A phenylalanine on one of the target's strands offers its ring to the binder, with leucines nearby and acidic side chains alongside. That ring is our landmark on the Polycomb group protein FIE1-like isoform X2, from flowering plants.

Here is the target sequence, which may be one domain of the protein: MCKYLQSFVGHGDSVNEIRTQPLKPSLVVSASKDESVRLWNVHTGICILIFAGAGGHRNKVLSVDFHPSDIYRIASCGMDNTVKIWSMKEFWTYVEKSFRWTDLPSKFPTKYVQFPVFIASVHSNYVDCTRWLGDFVLSKSVDNEIVLWEPKTKEQSPGEGAVDILQKYPVPECDIWFIKFSCDFHYNAAAIGKREPCIGRQFVGMQPKEAKVLVQERFINT

And here is our starting minibinder, 85 residues long: GISELLAILKERKKIFKELAKKVKKKKKKGHKYVNYDAIEKKLKKLFKKAEKMEKDVEKGNASEEDIEKVIAQLDIIISIAASAL

Modelled complex:
Amino acid sequence: MCKYLQSFVGHGDSVNEIRTQPLKPSLVVSASKDESVRLWNVHTGICILIFAGAGGHRNKVLSVDFHPSDIYRIASCGMDNTVKIWSMKEFWTYVEKSFRWTDLPSKFPTKYVQFPVFIASVHSNYVDCTRWLGDFVLSKSVDNEIVLWEPKTKEQSPGEGAVDILQKYPVPECDIWFIKFSCDFHYNAAAIGKREPCIGRQFVGMQPKEAKVLVQERFINT
Amino acid sequence: GISELLAILKERKKIFKELAKKVKKKKKKGHKYVNYDAIEKKLKKLFKKAEKMEKDVEKGNASEEDIEKVIAQLDIIISIAASAL
């Protein structure tokens, strides 16, 4: 949604994707070529959290997504061939502070979140799109490999873990290595209220051997 | 209310049973891209979660939010399983 423009200053390079928190639309998350993911308060322009550091991505971040029903979880992916899952739970006081903040946004004590709660190496090349489907993760590599999976581990420590792969979707004729899934958090949330699950039909209606990925640009218009 | 959400939960359990039977049949054939064993395991796990939720509702130990979250989880895996058949 572009009619309420807010400037988000702080990324050291281009932003590849911006997503809105479906459970708290005043929050957005961004993925950047500067190897970071950032959480923003849309009303104040405050950068609340920076997901970067010792456990962070080691190359450009290409995609990011909020978990549809767990307000704390974020998935990100990029050119280090990983999908990383982050939790904001222990940093939520910074989110709350950003709504009470009365000084300049640039003076906010932005917090670095250095370690994801899970690292997945499902793909052998750049991962250019990730989306939550409930507790499942859908991710795509630039080799046109689309995989639906879930983390296996309970009680997550920082580090790489095993995944349960449910399904793969071959995309043999895709010429565009930067492709985003058509995922709408509204449709996932509306399934709870018996609303139309159009995004789920669009994804799960693809046959594995016949899959074609529709390109959808959601950066500014979400 | 809670009684309406419980009715929805019971309806979803019926759909689960039908899907689980179809997935079990497909599992025997195997598939290059679909892991029917993993899908079946998730269906069984969430079915047990739905049964636990029903009992929690009968004991008065479940909120509307709790029931809605379980229904949403069921709807996601139902959609995945249906599309894989």

Every structure and outcome here is computed, with no experimental measurement behind it.

Our landmark is F136. At the start, I76, I77 and I80 on the binder's third helix lie against it, with I80 also reaching the target's L133 and L148. On the binder's second helix, I39 meets the target's L166, and K42 forms a salt bridge with its E150. The binder loop holding Y33, V34 and N35 makes backbone hydrogen bonds to the target strand spanning I165 to K168.

## Trial 1: K42R and A84D

We begin with K42R and A84D, and get a much poorer predicted binder than the start. Arginine keeps the lysine's contacts with the target's F136 and E150, while D84, on the third helix, gains a hydrogen bond to Q167. The binder moves somewhat, but these contacts don't explain the loss. We keep the starting design.

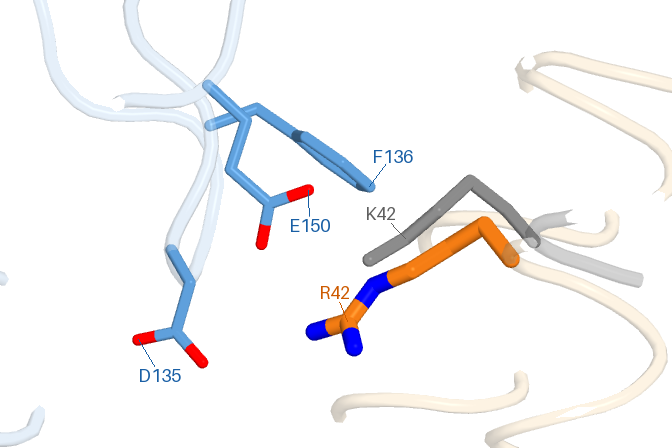
K42R near the target's D135, F136 and E150, with the old side chain gray, the new one orange and target residues blue. In every panel, a dashed line is a polar contact in that particular model; the discussion ignores those that don't recur across predictions.

## Trial 2: A38V and K42H

A38V and K42H, both on the second helix, give a better predicted binder. Alanine only grazed the target's I165, whereas valine rests against D164 and L166. Histidine stays beside F136 and trades the salt bridge with E150 for a hydrogen bond. The larger valine plausibly fills spare room, though we cannot divide the credit. Both mutations carry forward.

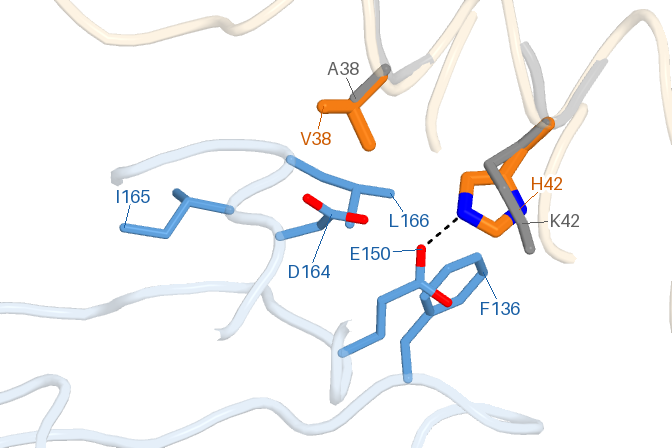
A38V and K42H with the target's F136, E150, D164 and L166.

## Trial 3: K41R, H42K and S79L

Now take K41R, H42K and S79L: the result is a better predicted binder than the trial 2 design. R41 turns a marginal contact with the target's D164 into a salt bridge, despite approaching the positive K152. The restored K42 leaves F136 and bridges both E150 and D164. On the third helix, leucine reaches V215, where serine only skimmed the target. Matching the acidic pair may be what helps, but the three mutations come together. This becomes the best design so far.

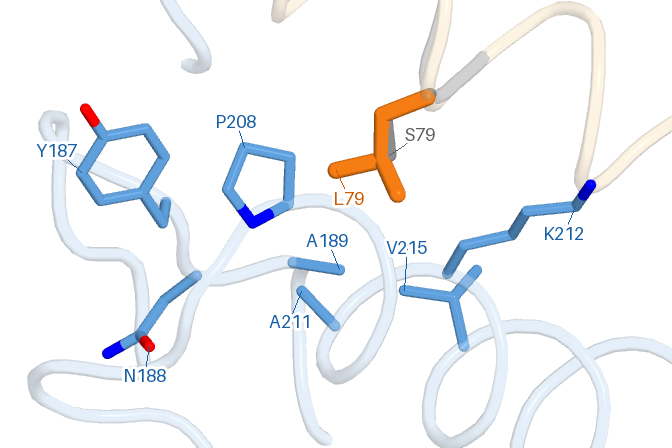
S79L with the target's A189, A211, K212 and V215.

## Trial 4: L46Y, D75A and S83N

With L46Y, D75A and S83N, we have a comparable predicted binder. Y46, on the second helix, reaches the target's F136 and hydrogen-bonds to E150, where leucine had no lasting contact. Positions 75 and 83 remain on the fringe. Even with a new salt bridge from the binder's K45 to E150, the extra contacts bring no net gain, so we stay with the trial 3 design.

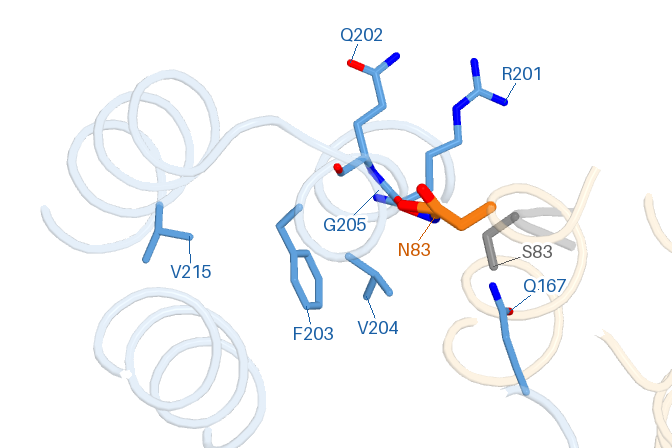
S83N near the target's Q167, F203 and V204.

## Trial 5: N35M, K42Y and L79M

N35M, K42Y and L79M make a far poorer predicted binder. The variant cannot be placed reliably on the target, so we can only reason from what is removed. Methionine cannot reproduce N35's side-chain hydrogen bond to the target's I165 backbone, and tyrosine lacks the charge that paired K42 with E150 and D164. The change at 79, beside V215, is chemically milder. None is kept.

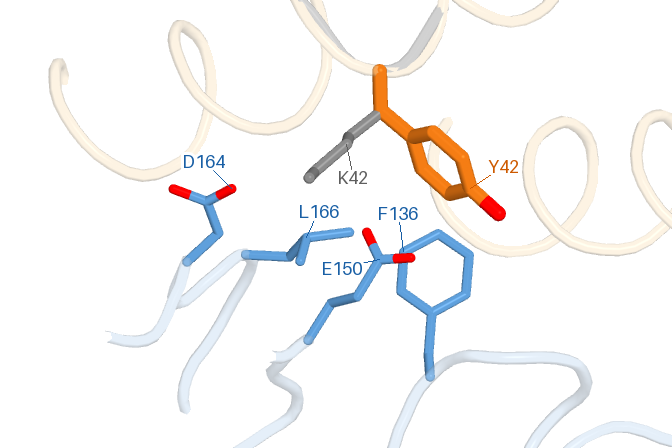
K42Y laid onto the earlier pose, beside the target's F136, E150, D164 and L166.

## Trial 6: V38A, K42R and A82M

Combine V38A, K42R and A82M, and the variant is a much poorer predicted binder than the best design so far. Alanine only brushes the target's D164 and L166, where valine fitted closely. R42 keeps both salt bridges and touches F136, while position 82 stays clear of the target. Losing valine's bulk would fit trial 2, but arginine is also a suspect after trial 1. We discard all three.

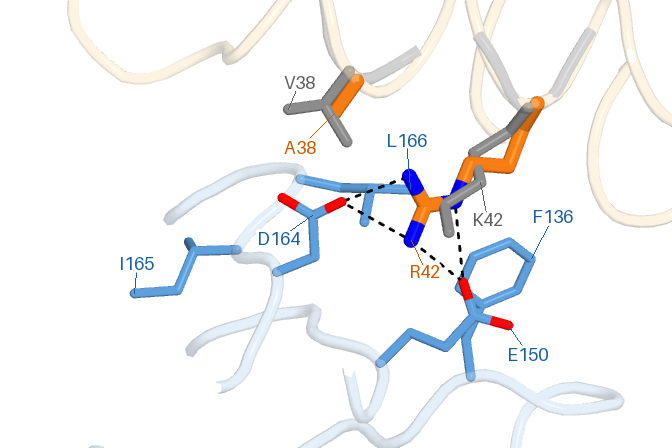
V38A and K42R with the target's F136, E150, D164 and L166.

## Trial 7: I39F, I77K and I80R

Replacing three isoleucines through I39F, I77K and I80R yields a far poorer predicted binder. F39 loses the target's L166, and the binder adopts a different pose altogether. K77 and R80 abandon F136 to form salt bridges with the target's E35, with R80 also near its like-charged R58. The likely lesson is that charges suit this hydrophobic patch badly. The isoleucines stay.

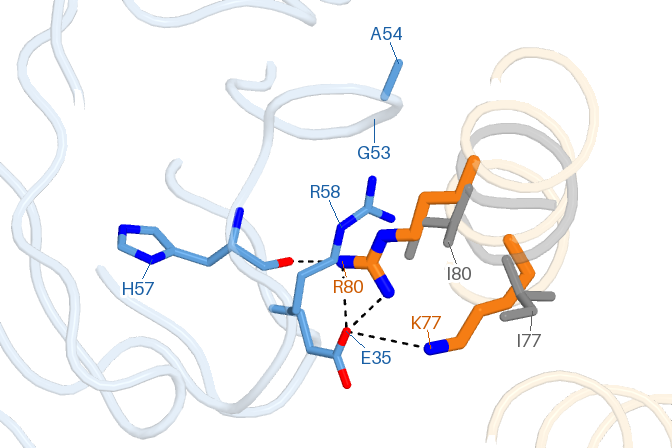
I77K and I80R with the target's E35, G53, H57 and R58.

## Trial 8: I39W and A82T

From I39W and A82T comes a poorer predicted binder. Tryptophan holds the contact with the target's L166 and adds a hydrogen bond to Q167, but the binder's I80 loses touch with L166. Position 82 still makes no lasting contact. Perhaps the large ring disturbs the way two helices share that leucine. We drop this pair.

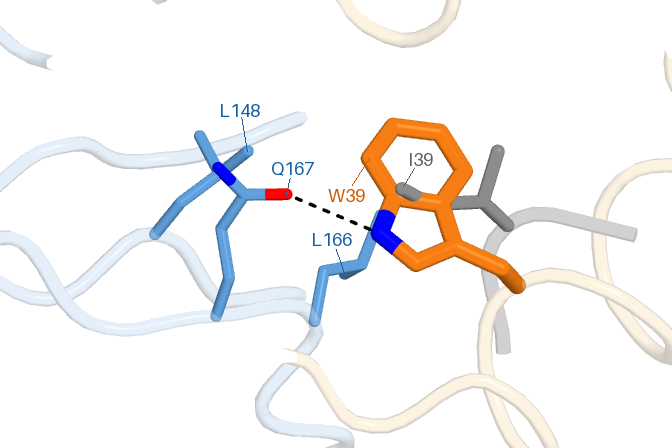
I39W with the target's L148, L166 and Q167.

## Trial 9: R12W, V38H and Q73Y

The variant carrying R12W, V38H and Q73Y is a much poorer predicted binder. Each new ring finds a partner: W12, on the first helix, meets the target's R201, Y73 meets D135, and H38 adds a hydrogen bond to E150 while still touching D164 and L166. But as the binder resettles, I39 loses L166 and R41 loses its salt bridge to D164. The new contacts seem to cost more useful ones, and we keep none of them.

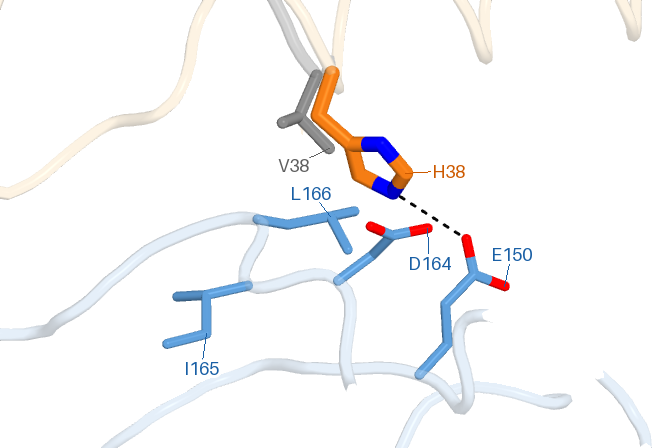
V38H with the target's E150, D164, I165 and L166.

## Trial 10: I39T and K42R

I39T with K42R leaves us with a far poorer predicted binder. The smaller, more polar threonine hardly reaches the target's L166. Arginine preserves both salt bridges, yet I80 also slips off L166, and N35 loses its hydrogen bond to the I165 backbone. A looser fit around L166 is a plausible cause, although arginine again clouds the comparison. Neither mutation is retained.

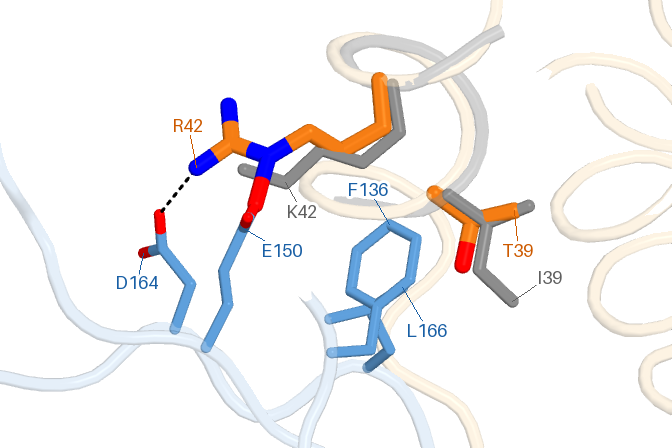
I39T and K42R with the target's F136, E150, D164 and L166.

## Trial 11: V38T, L79K and S83M

For V38T, L79K and S83M, the answer is a poorer predicted binder. Threonine, shaped like valine, keeps the contacts with the target's D164 and L166 but brings a hydroxyl to them. K79 gives up V215, M83 finds no partner, and I80 comes away from L166. Reduced hydrophobic contact may account for the decline. The trial 3 design stands.

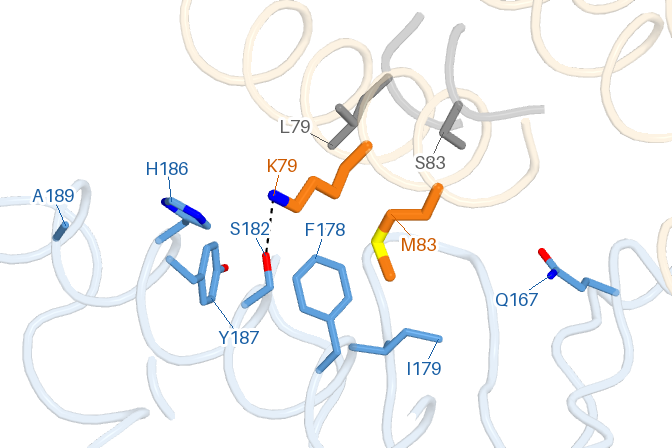
L79K and S83M near the target's Q167, F178, Y187 and A189.

## Trial 12: Y33T, V34Y and I77Y

Y33T, V34Y and I77Y produce a much poorer predicted binder. In the loop, Y33 lay against the target's K168 and P170 and made a backbone hydrogen bond with K168, while V34 touched Q167. Their replacements hold none of this. Y77 still meets F136, but K42 loses D164 and I80 loses L166. The loop probably helps set the binder's position, and new contacts with I220 and K212 don't compensate. We set this variant aside.

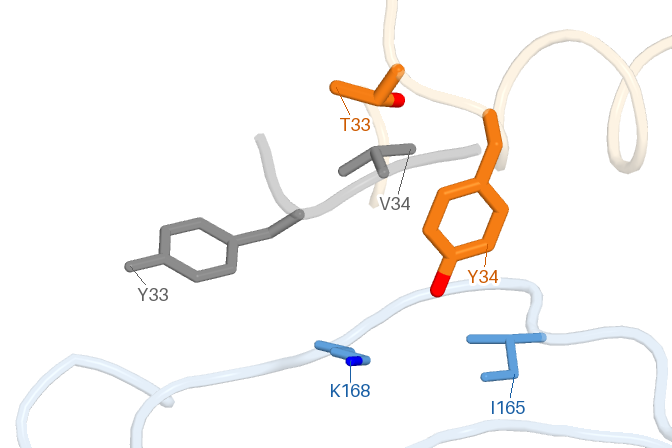
Y33T and V34Y near the target's I165 and K168.

## Trial 13: V34F, R41M and I76V

Make V34F, R41M and I76V, and you get a poorer predicted binder. F34 still touches the target's Q167, and V76 keeps L133 and F136 while adding G134. Neutral methionine, however, cannot form R41's salt bridge with D164, and I39 loses L166. Either loss could matter, and we carry nothing forward.

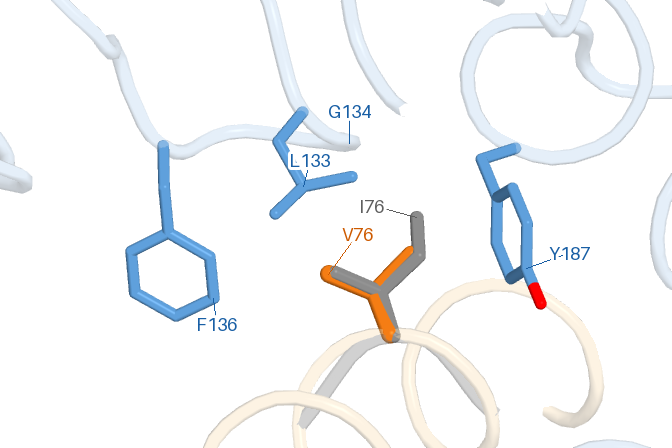
I76V with the target's L133, G134 and F136.

## Trial 14: I71A and S83N

I71A and S83N, both on the third helix, give neither a better nor a poorer predicted binder to speak of. Position 71 has no lasting target contact either way, and N83 merely brushes Q167 and Y169, much as serine brushed Q167. These look like tolerant positions. The best design so far is unchanged.

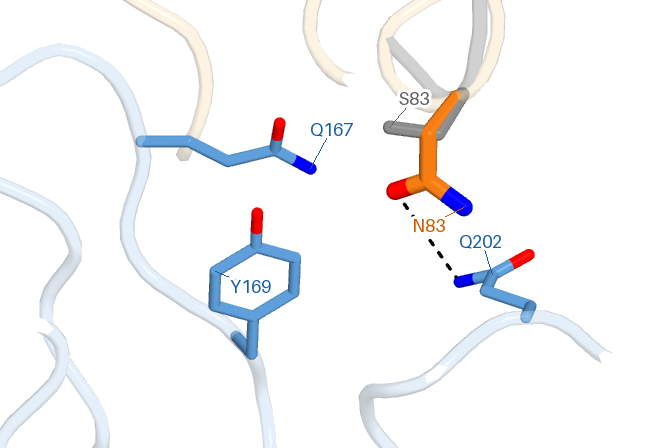
S83N near the target's Q167, Y169 and Q202.

## Trial 15: R12Q and L79I

After R12Q and L79I, we have about as good a predicted binder as before. Glutamine gives up a faint contact with the target's P208, and isoleucine loses leucine's contact with V215. That suggests V215 is a dispensable partner. We keep R12 and L79.

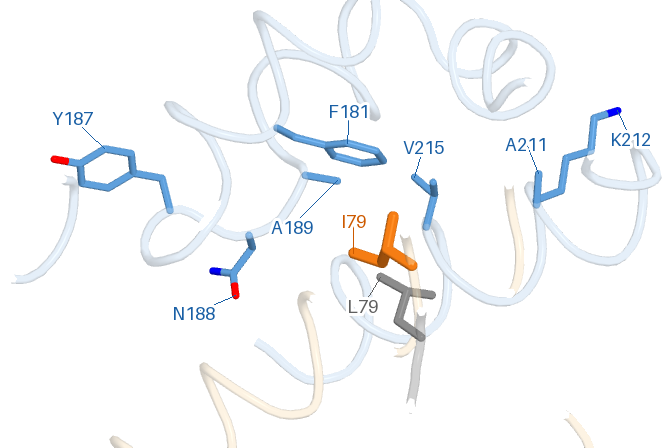
L79I near the target's A189, A211, K212 and V215.

## What the target wants

The overall best comes from trial 3. It differs from the start by A38V, K41R and S79L, and is a far better predicted binder, with a confidently modelled interface.

Here is its sequence: GISELLAILKERKKIFKELAKKVKKKKKKGHKYVNYDVIERKLKKLFKKAEKMEKDVEKGNASEEDIEKVIAQLDIIILIAASAL

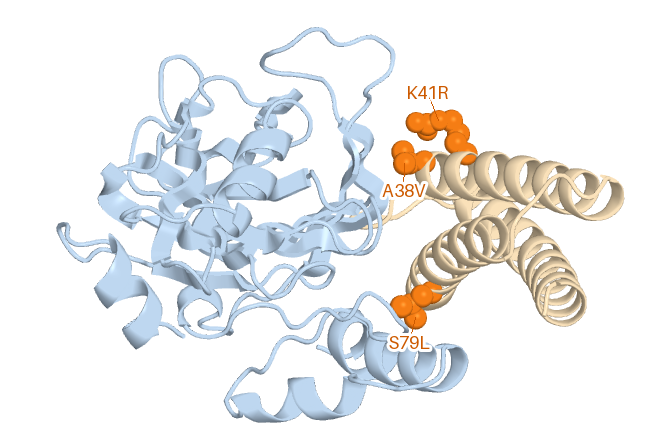
The final complex, with the target pale blue, the binder pale orange and side chains that differ from the start as orange spheres.

So what do the predictions favor? Since mutations always came in groups, we are reading patterns. First, cover the target's L133, F136, L148 and L166 with aliphatic side chains: isoleucine at binder positions 39, 76, 77 and 80, and valine at 38. Avoid charges at 77 and 80, and be wary of rings or smaller, polar replacements at 38 and 39.

Second, preserve the loop of Y33, V34 and N35, with its hydrogen bonds to the backbone of the target strand.

Third, meet the target's E150 and D164 with positive charge, using arginine at binder position 41 and lysine at 42. Histidine at 42 appears workable, but every variant with arginine there is a much poorer predicted binder, even with its salt bridges intact.

Positions 71 and 83 seem to leave some freedom, and 79 accepts leucine or isoleucine. Above all, the predictions favor keeping the loop, the hydrophobic patch and the salt bridges engaged together over collecting extra contacts around the edge.